Design review: a minibinder against an OmpR/PhoB-type domain from Massilia

The target is an OmpR/PhoB-type domain-containing protein from Massilia, and domains of this family typically bind DNA through a winged helix fold.

Target sequence: MMGTMTRDERAGYTLSFADFDIEPRLRRLSRGGAVVRIGARAFDILWLLAEAPGQVLEHRYLLERAWAGRVVGEANLRVQIAALRRALDVEGVERYILNVPGRGYLLTAAVVRR

Starting binder, 82 residues: SKAEKLRQKFIEYFEKFAGELEEDFIEMLESMSVEELLNLFKFFVEDEEEAGFYDDEESKKFLKELKETYEELKEEVKEVLQ

The site centers on the target helix running from A75 to R86, where the small hydrophobic side chains of V79, A82 and A83 lie among R78, R85 and R86. The target's R37, R41 and R70 flank one side, and its D89, N99 and P101 lie toward the other. The starting binder covers the helix with F14, A18, F25, L40, F43 and F44, and meets arginines with E22, D47 and E48.

All structures and outcomes here are a computer model's predictions, and none is a laboratory measurement. Each step makes one or more swaps in the parent, meaning the best design so far, and is compared with it.

Step 1. For variant F17V/L21D/M28N, predicted target affinity is lower than the parent's. The binder settles into a different pose. M28, in its second helix, had rested against the target's R37 and I38, whereas N28 only grazes A75. In the first helix, V17 trades a faint contact with A75 for faint ones with A82 and R86. Loop residue 21 leaves the target's N76 and Q80 and, as aspartate, forms a salt bridge with R85 and a backbone hydrogen bond to N99. Shedding so much hydrophobic bulk may undermine the original fit, though no single swap can be blamed. The parent stays.

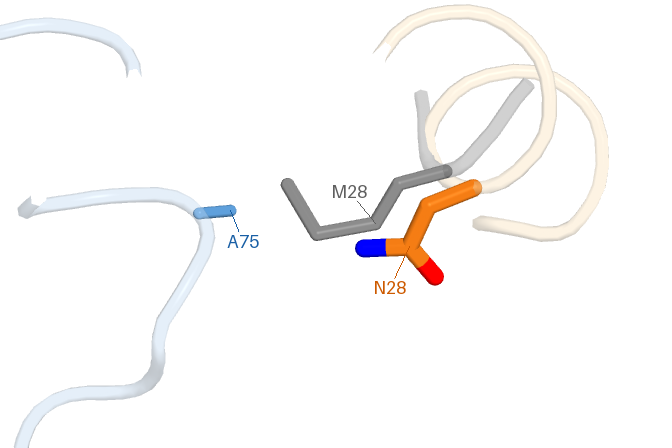
M28N near target A75, with the old binder laid onto the new pose, the old side chain in gray, the new one in orange and target residues in blue. Here and below, any dashes link polar atoms that lie close in one sampled model; the discussion ignores those that don't recur across predictions.

Step 2. As a variant of the parent, F14M/L21N is predicted to be a much weaker binder. M14, in the first helix, still lies against the target's V79, as the phenylalanine did. The pose changes, however, and N21 makes a backbone hydrogen bond to the target's N99 in place of leucine's light contact with N76 and Q80. Although L21 hardly meets the target, it may help hold the binder's loop in shape. Both swaps are dropped.

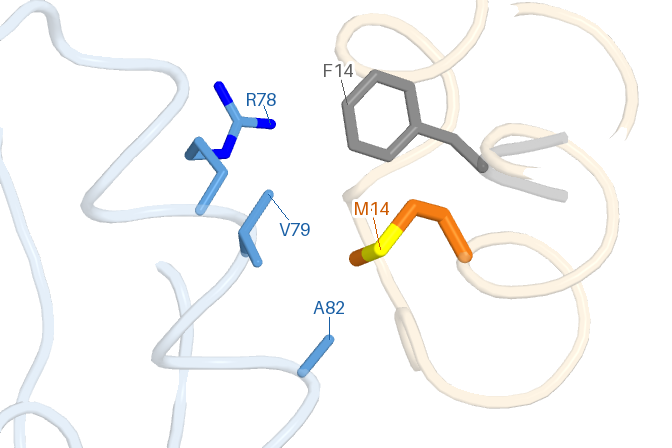
F14M with target R78, V79 and A82, the old binder laid onto the new pose.

Step 3. Predicted binding, given L21V/D24E/F44W, drops. The pose shifts here too, leaving V21 just within reach of the target's A82. D24, in the second helix, had hydrogen-bonded to the backbone of the target's A40, while the longer E24 pairs with R78 instead. In the third helix, W44 keeps phenylalanine's contact with V79 but loses R78. The new salt bridge apparently does not make up for the disturbed fit, and the parent is unchanged.

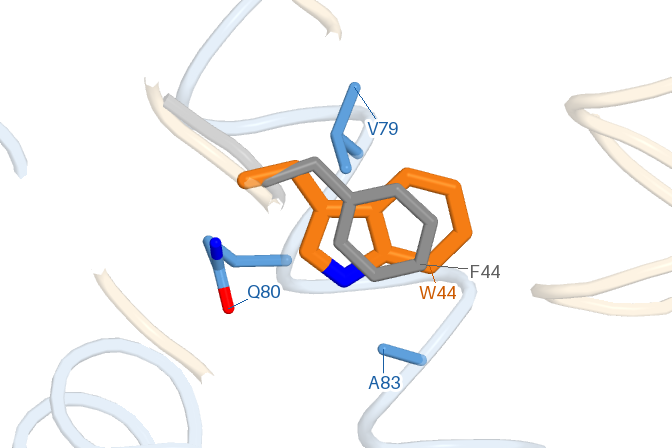
F44W with target V79, Q80 and A83, the old binder laid onto the new pose.

Step 4. Variant Y54W has far lower predicted affinity than the parent. Y54, in the loop after the third helix, only brushes the target's E74 and R78, and W54 has no lasting contact at all. Elsewhere, the binder's E50 gains a salt bridge with R85, and its A51 gains a backbone hydrogen bond with G102. These contacts do not explain so large a loss, although the bigger ring might distort the loop. Tyrosine stays.

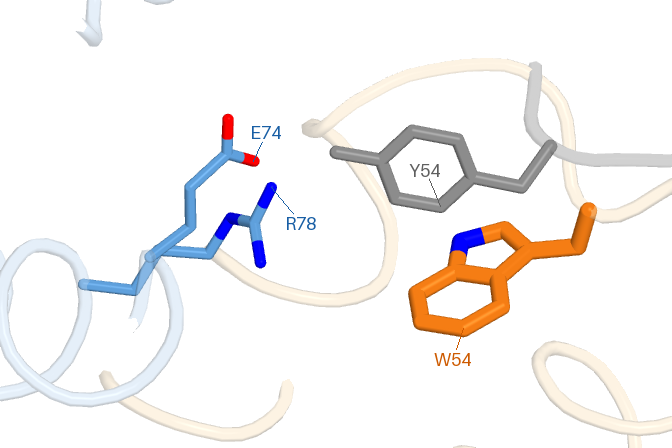
Y54W with target E74 and R78.

Step 5. E50Y is expected to make a weaker binder than the parent. Sitting late in the third helix, the tyrosine keeps glutamate's contact with the target's N99 and also reaches P101. Meanwhile the binder's D47 loses its side-chain hydrogen bond to N99 and its packing against Y105. The ring may crowd this polar corner, and it removes a negative charge that suits an arginine-rich surface. The swap is discarded.

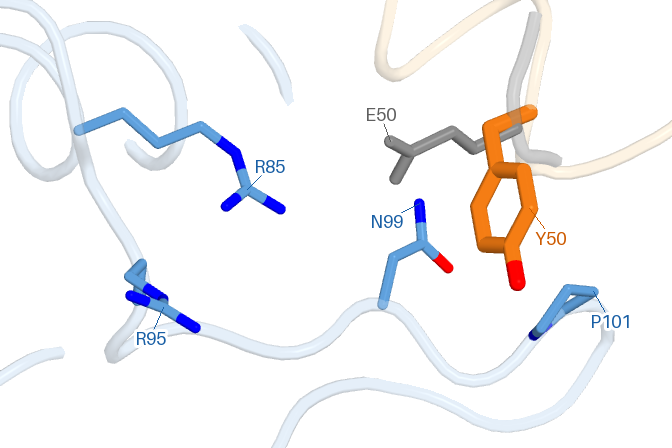
E50Y with target R85, R95, N99 and P101.

Step 6. With N39R, predicted binding rises. N39, in the third helix, had no lasting contact with the target. The longer, positive arginine forms a salt bridge with the target's D89, lies against G92 and hydrogen-bonds to its backbone. The binder's S31 also gains a hydrogen bond to R37, while L40 loses R86 and D47 loses hydrogen bonds to N99 and Y105. Engaging an acid at the edge of this largely basic site probably outweighs those losses. This variant becomes the parent.

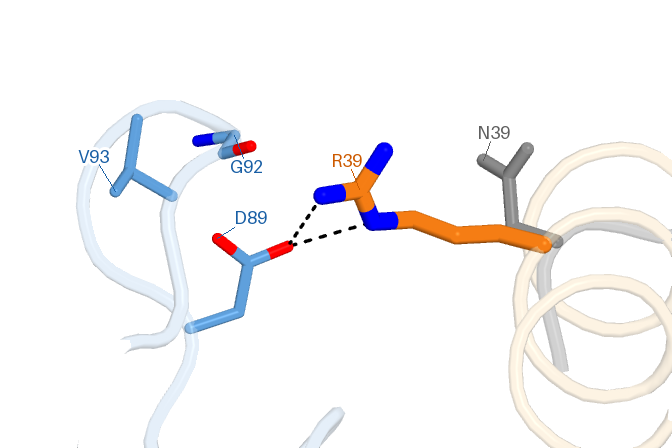
N39R with target D89, G92 and V93.

Step 7. For D47N/A51R/F62Y, computed affinity falls below the parent's. Neutral N47 hydrogen-bonds to the target's R85 and the backbone of R78, but gives up aspartate's salt bridge with R85. R51 lies against R78 as alanine did, now bringing like charges together, and Y62, in the fourth helix, loses a faint contact with A75. The binder's A18, D24 and R39 also lose hydrogen bonds, despite some new contacts elsewhere. A more positive third helix facing arginines is a plausible cause, and none of the swaps is kept.

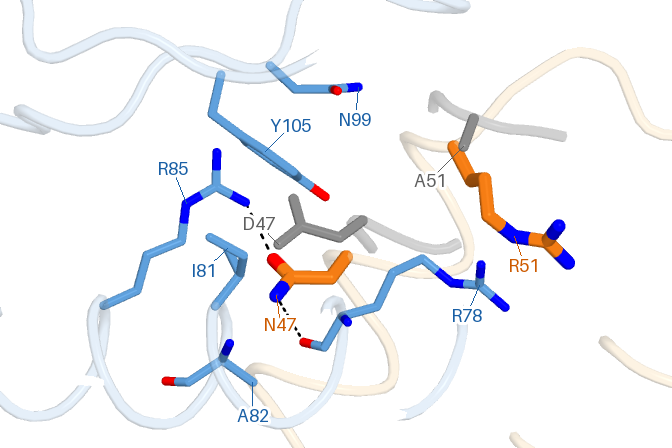
D47N and A51R with target R78, I81, A82, R85, N99 and Y105.

Step 8. As a variant of the parent, E22D/M28L/F43Y is a stronger binder in the model. D22 preserves the loop's salt bridges with the target's R41 and R70, and L28 preserves the packing on R37 and I38. Y43, in the third helix, still covers A82, R85 and R86, but now also reaches E94 and D89, hydrogen-bonding to the latter. The binder's A18 and R39 lose their hydrogen bonds to N76 and G92, respectively. The added hydroxyl is the most visible gain, though its effect is not isolated. All three swaps carry forward.

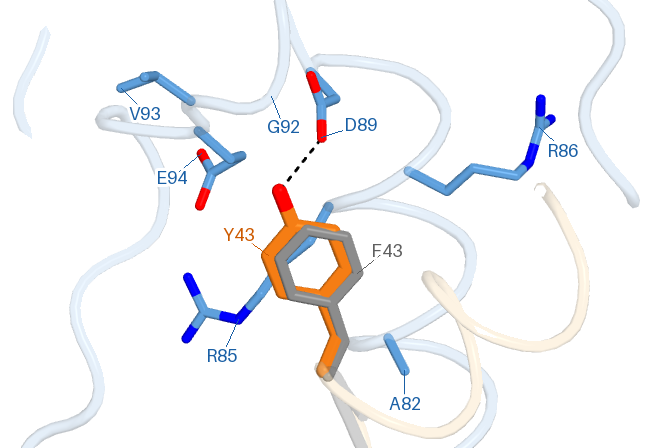
F43Y with target A82, R85, R86, D89, G92, V93 and E94.

Step 9. Modelled binding, given L21Q/S31N/E50R, weakens. Q21 gains a hydrogen bond to the target's Q80, and R50 adds contact with P101 and a hydrogen bond to the backbone of N99. However, N31 loses serine's hydrogen bond to R37, the binder's E20 loses its backbone bond to N76, and D22 no longer packs against R41. As with E50Y, reaching P101 at the price of the acid accompanies a loss, though the other swaps may contribute. The parent stands.

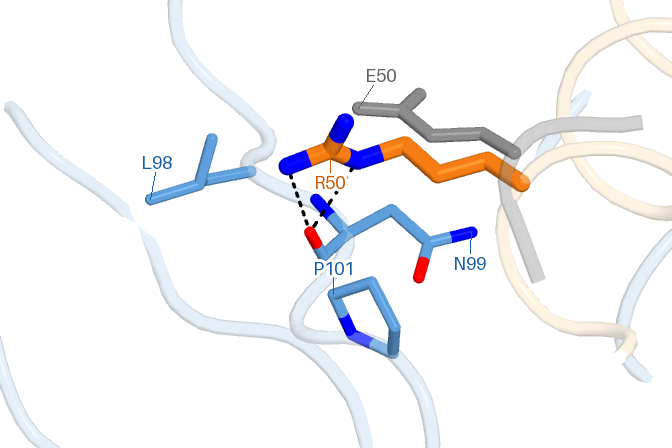
E50R with target L98, N99 and P101.

Step 10. Variant E4D/F53L/E65D has a predicted affinity similar to the parent's. Positions 4 and 65, in the first and fourth helices, make no lasting target contact with either acid. Loop residue 53 only skims the target's G102, whether phenylalanine or leucine. Conservative changes at such peripheral positions seem to matter little, and the parent is retained.

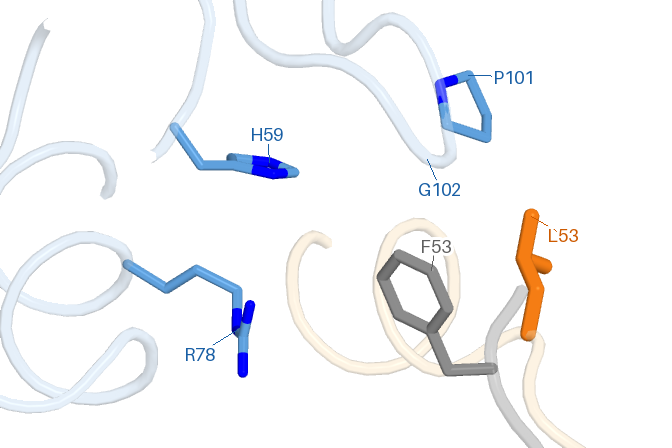
F53L with target H59, R78, P101 and G102.

Step 11. A18V/L21I/F44M is predicted to bind far more weakly than the parent. V18, in the first helix, adds N76 to alanine's contacts with the target's A75 and V79, while I21 remains marginal. M44 keeps V79 but loses R78, and the binder's E48 also stops packing against R78. A flat phenyl ring may support that arginine better than either methionine or the tryptophan of step 3. The branched side chains at 18 and 21 could also strain the fit. The swaps are rejected.

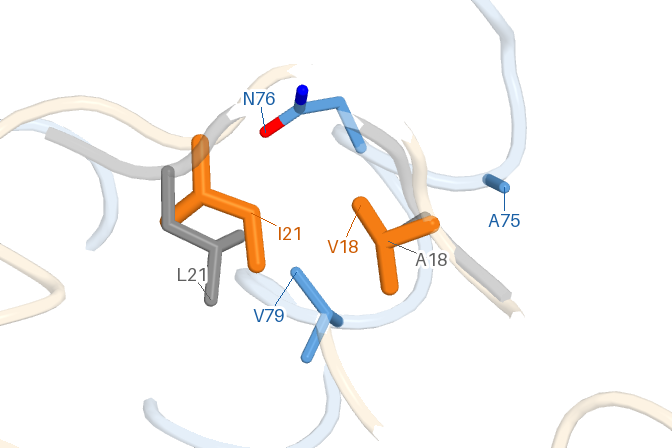
A18V and L21I with target A75, N76 and V79.

Step 12. Given E48T/A51E, predicted binding strengthens. T48 stays against the target's R78, with a hydrogen bond replacing the salt bridge. A51, further along the third helix, had only brushed the target, whereas E51 hydrogen-bonds to N99 and the backbone of G102. The binder's E50 gains a hydrogen bond to N99, and A18 regains its backbone bond to N76. Together the swaps move an acid about one helical turn without changing net charge, apparently to where it finds better partners. Both enter the parent.

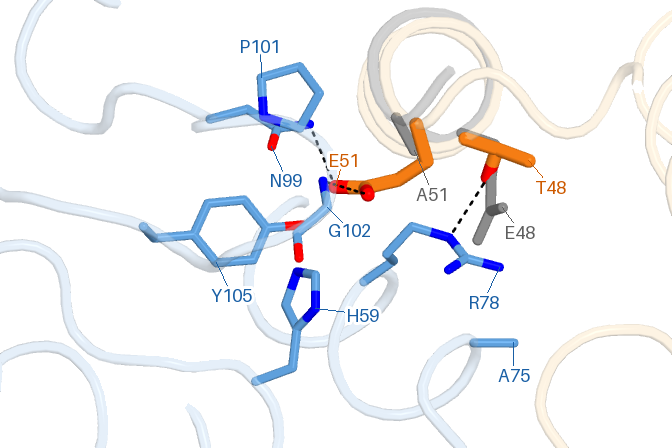
A51E and E48T with target H59, A75, R78, N99, P101, G102 and Y105.

Step 13. For A18P, expected affinity is lower than the parent's. Alanine nestles against the target's A75, N76 and V79 and makes a backbone hydrogen bond to N76, of which proline retains only a light touch on N76. Farther away, the binder's T48 loses packing on R78 and E50 loses its hydrogen bond to N99. Proline lacks an amide hydrogen and restricts the backbone, so it probably distorts this end of the first helix. Alanine stays.

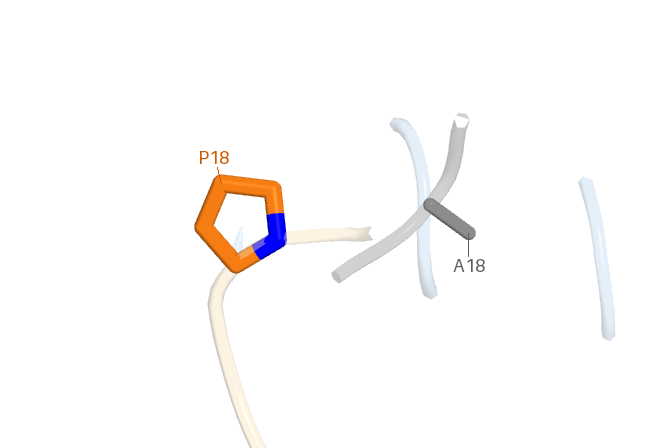
A18P with the old binder laid onto the new pose and no target residue close enough to be drawn.

Step 14. As a variant of the parent, L28Y/R39K/L40H is a weaker predicted binder. Y28 keeps the target's R37 and I38 and adds a hydrogen bond to R86, while K39 keeps the salt bridge with D89. H40, in the third helix, still covers A82 and A83 and adds hydrogen bonds to the backbone of V79 and A83. The binder's D47 and E50 gain salt bridges with R95. These gains leave the decline unexplained, though burying polar histidine against alanines may be costly. The parent remains.

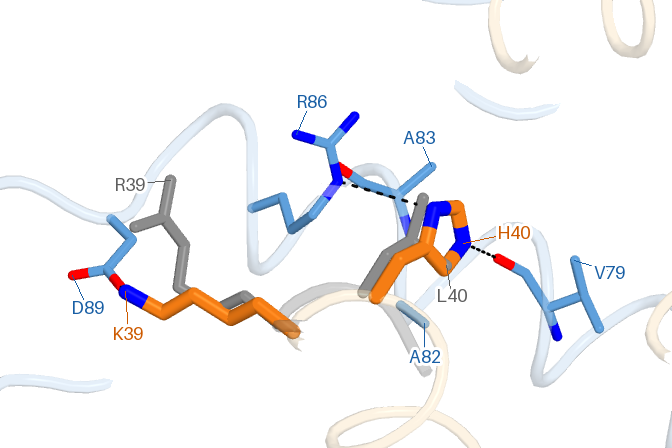
L40H and R39K with target V79, A82, A83, R86 and D89.

Step 15. Computed binding, given F25S/L40I, drops. F25, in the second helix, spans the target's V79, Q80 and A83, whereas the small serine only hydrogen-bonds to Q80. I40 keeps A82 and A83 and adds R86. The binder's A18 loses hold of N76, and L28 loses R37. Uncovering the hydrophobic center is the likeliest cost, although the isoleucine may share the blame. Neither swap is kept.

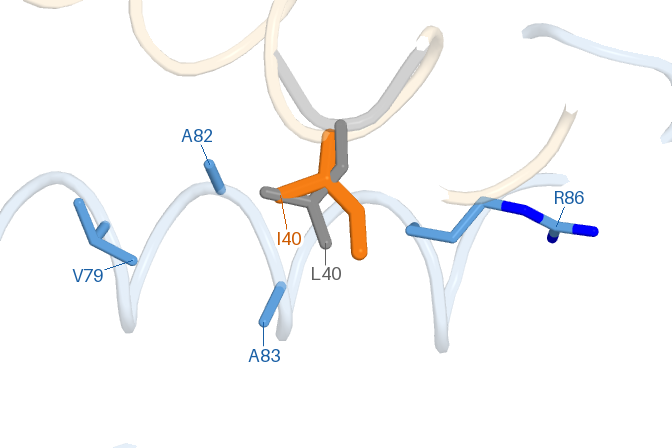
L40I with target V79, A82, A83 and R86.

Step 16. Variant F25Q/E27R has much lower predicted affinity than the parent. Q25 touches the target's Q80 and hydrogen-bonds to N76, but leaves V79 and A83. R27 loses glutamate's slight contact with R37 and adds positive charge to a binder facing a basic surface. The binder's S31 gains a backbone hydrogen bond to R37, while A18 loses both N76 and V79. As in step 15, a polar residue at 25 seems a poor substitute for the ring, and the swaps are dropped.

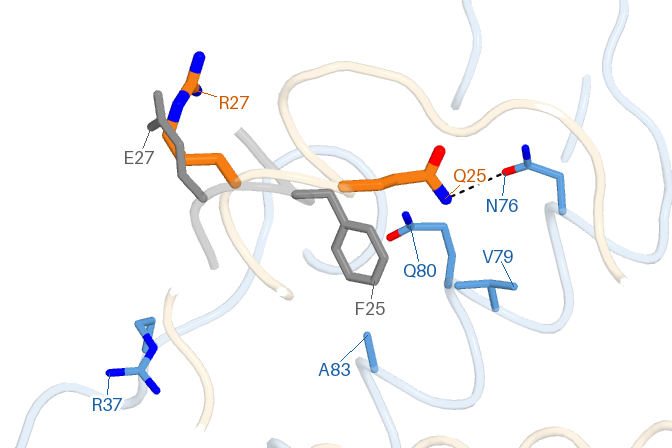
F25Q and E27R with target R37, N76, V79, Q80 and A83.

The best design is the one from step 12, carrying E22D/M28L/N39R/F43Y/E48T/A51E. It is predicted to bind far better than the start, and its interface is modelled with confidence.

Final sequence: SKAEKLRQKFIEYFEKFAGELDEDFIELLESMSVEELLRLFKYFVEDTEEEGFYDDEESKKFLKELKETYEELKEEVKEVLQ

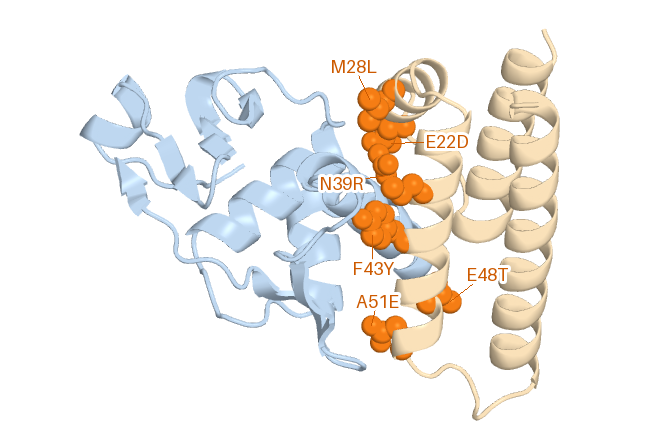
The whole final complex, with the target in pale blue, the binder in pale orange and side chains that differ from the start as orange spheres.

For this target, the predictions favor a hydrophobic center over V79, A82 and A83, supplied by the binder's F14, F25, L40 and F44, with a small alanine at 18 beside the target's N76. Leucine or methionine at binder position 28 covers the target's R37 and I38. Around this center, they favor binder acids at 22 for R41 and R70, at 24 for the A40 backbone, at 47 for R85, and at 50 and 51 for N99 and the G102 backbone. The binder's T48 meets R78, and its R39 and Y43 engage D89. Of the favorable swaps, only N39R is tested alone.

The predictions argue against proline at binder position 18, tyrosine at 50 and tryptophan at 54. Less directly, since the evidence comes from combined swaps, they disfavor polar residues at 25 or 40, replacing L21 or F44, and adding positive charge at 27, 50 or 51. Extra hydrogen bonds and salt bridges do not reliably improve predicted binding, especially when the central packing or the pose gives way.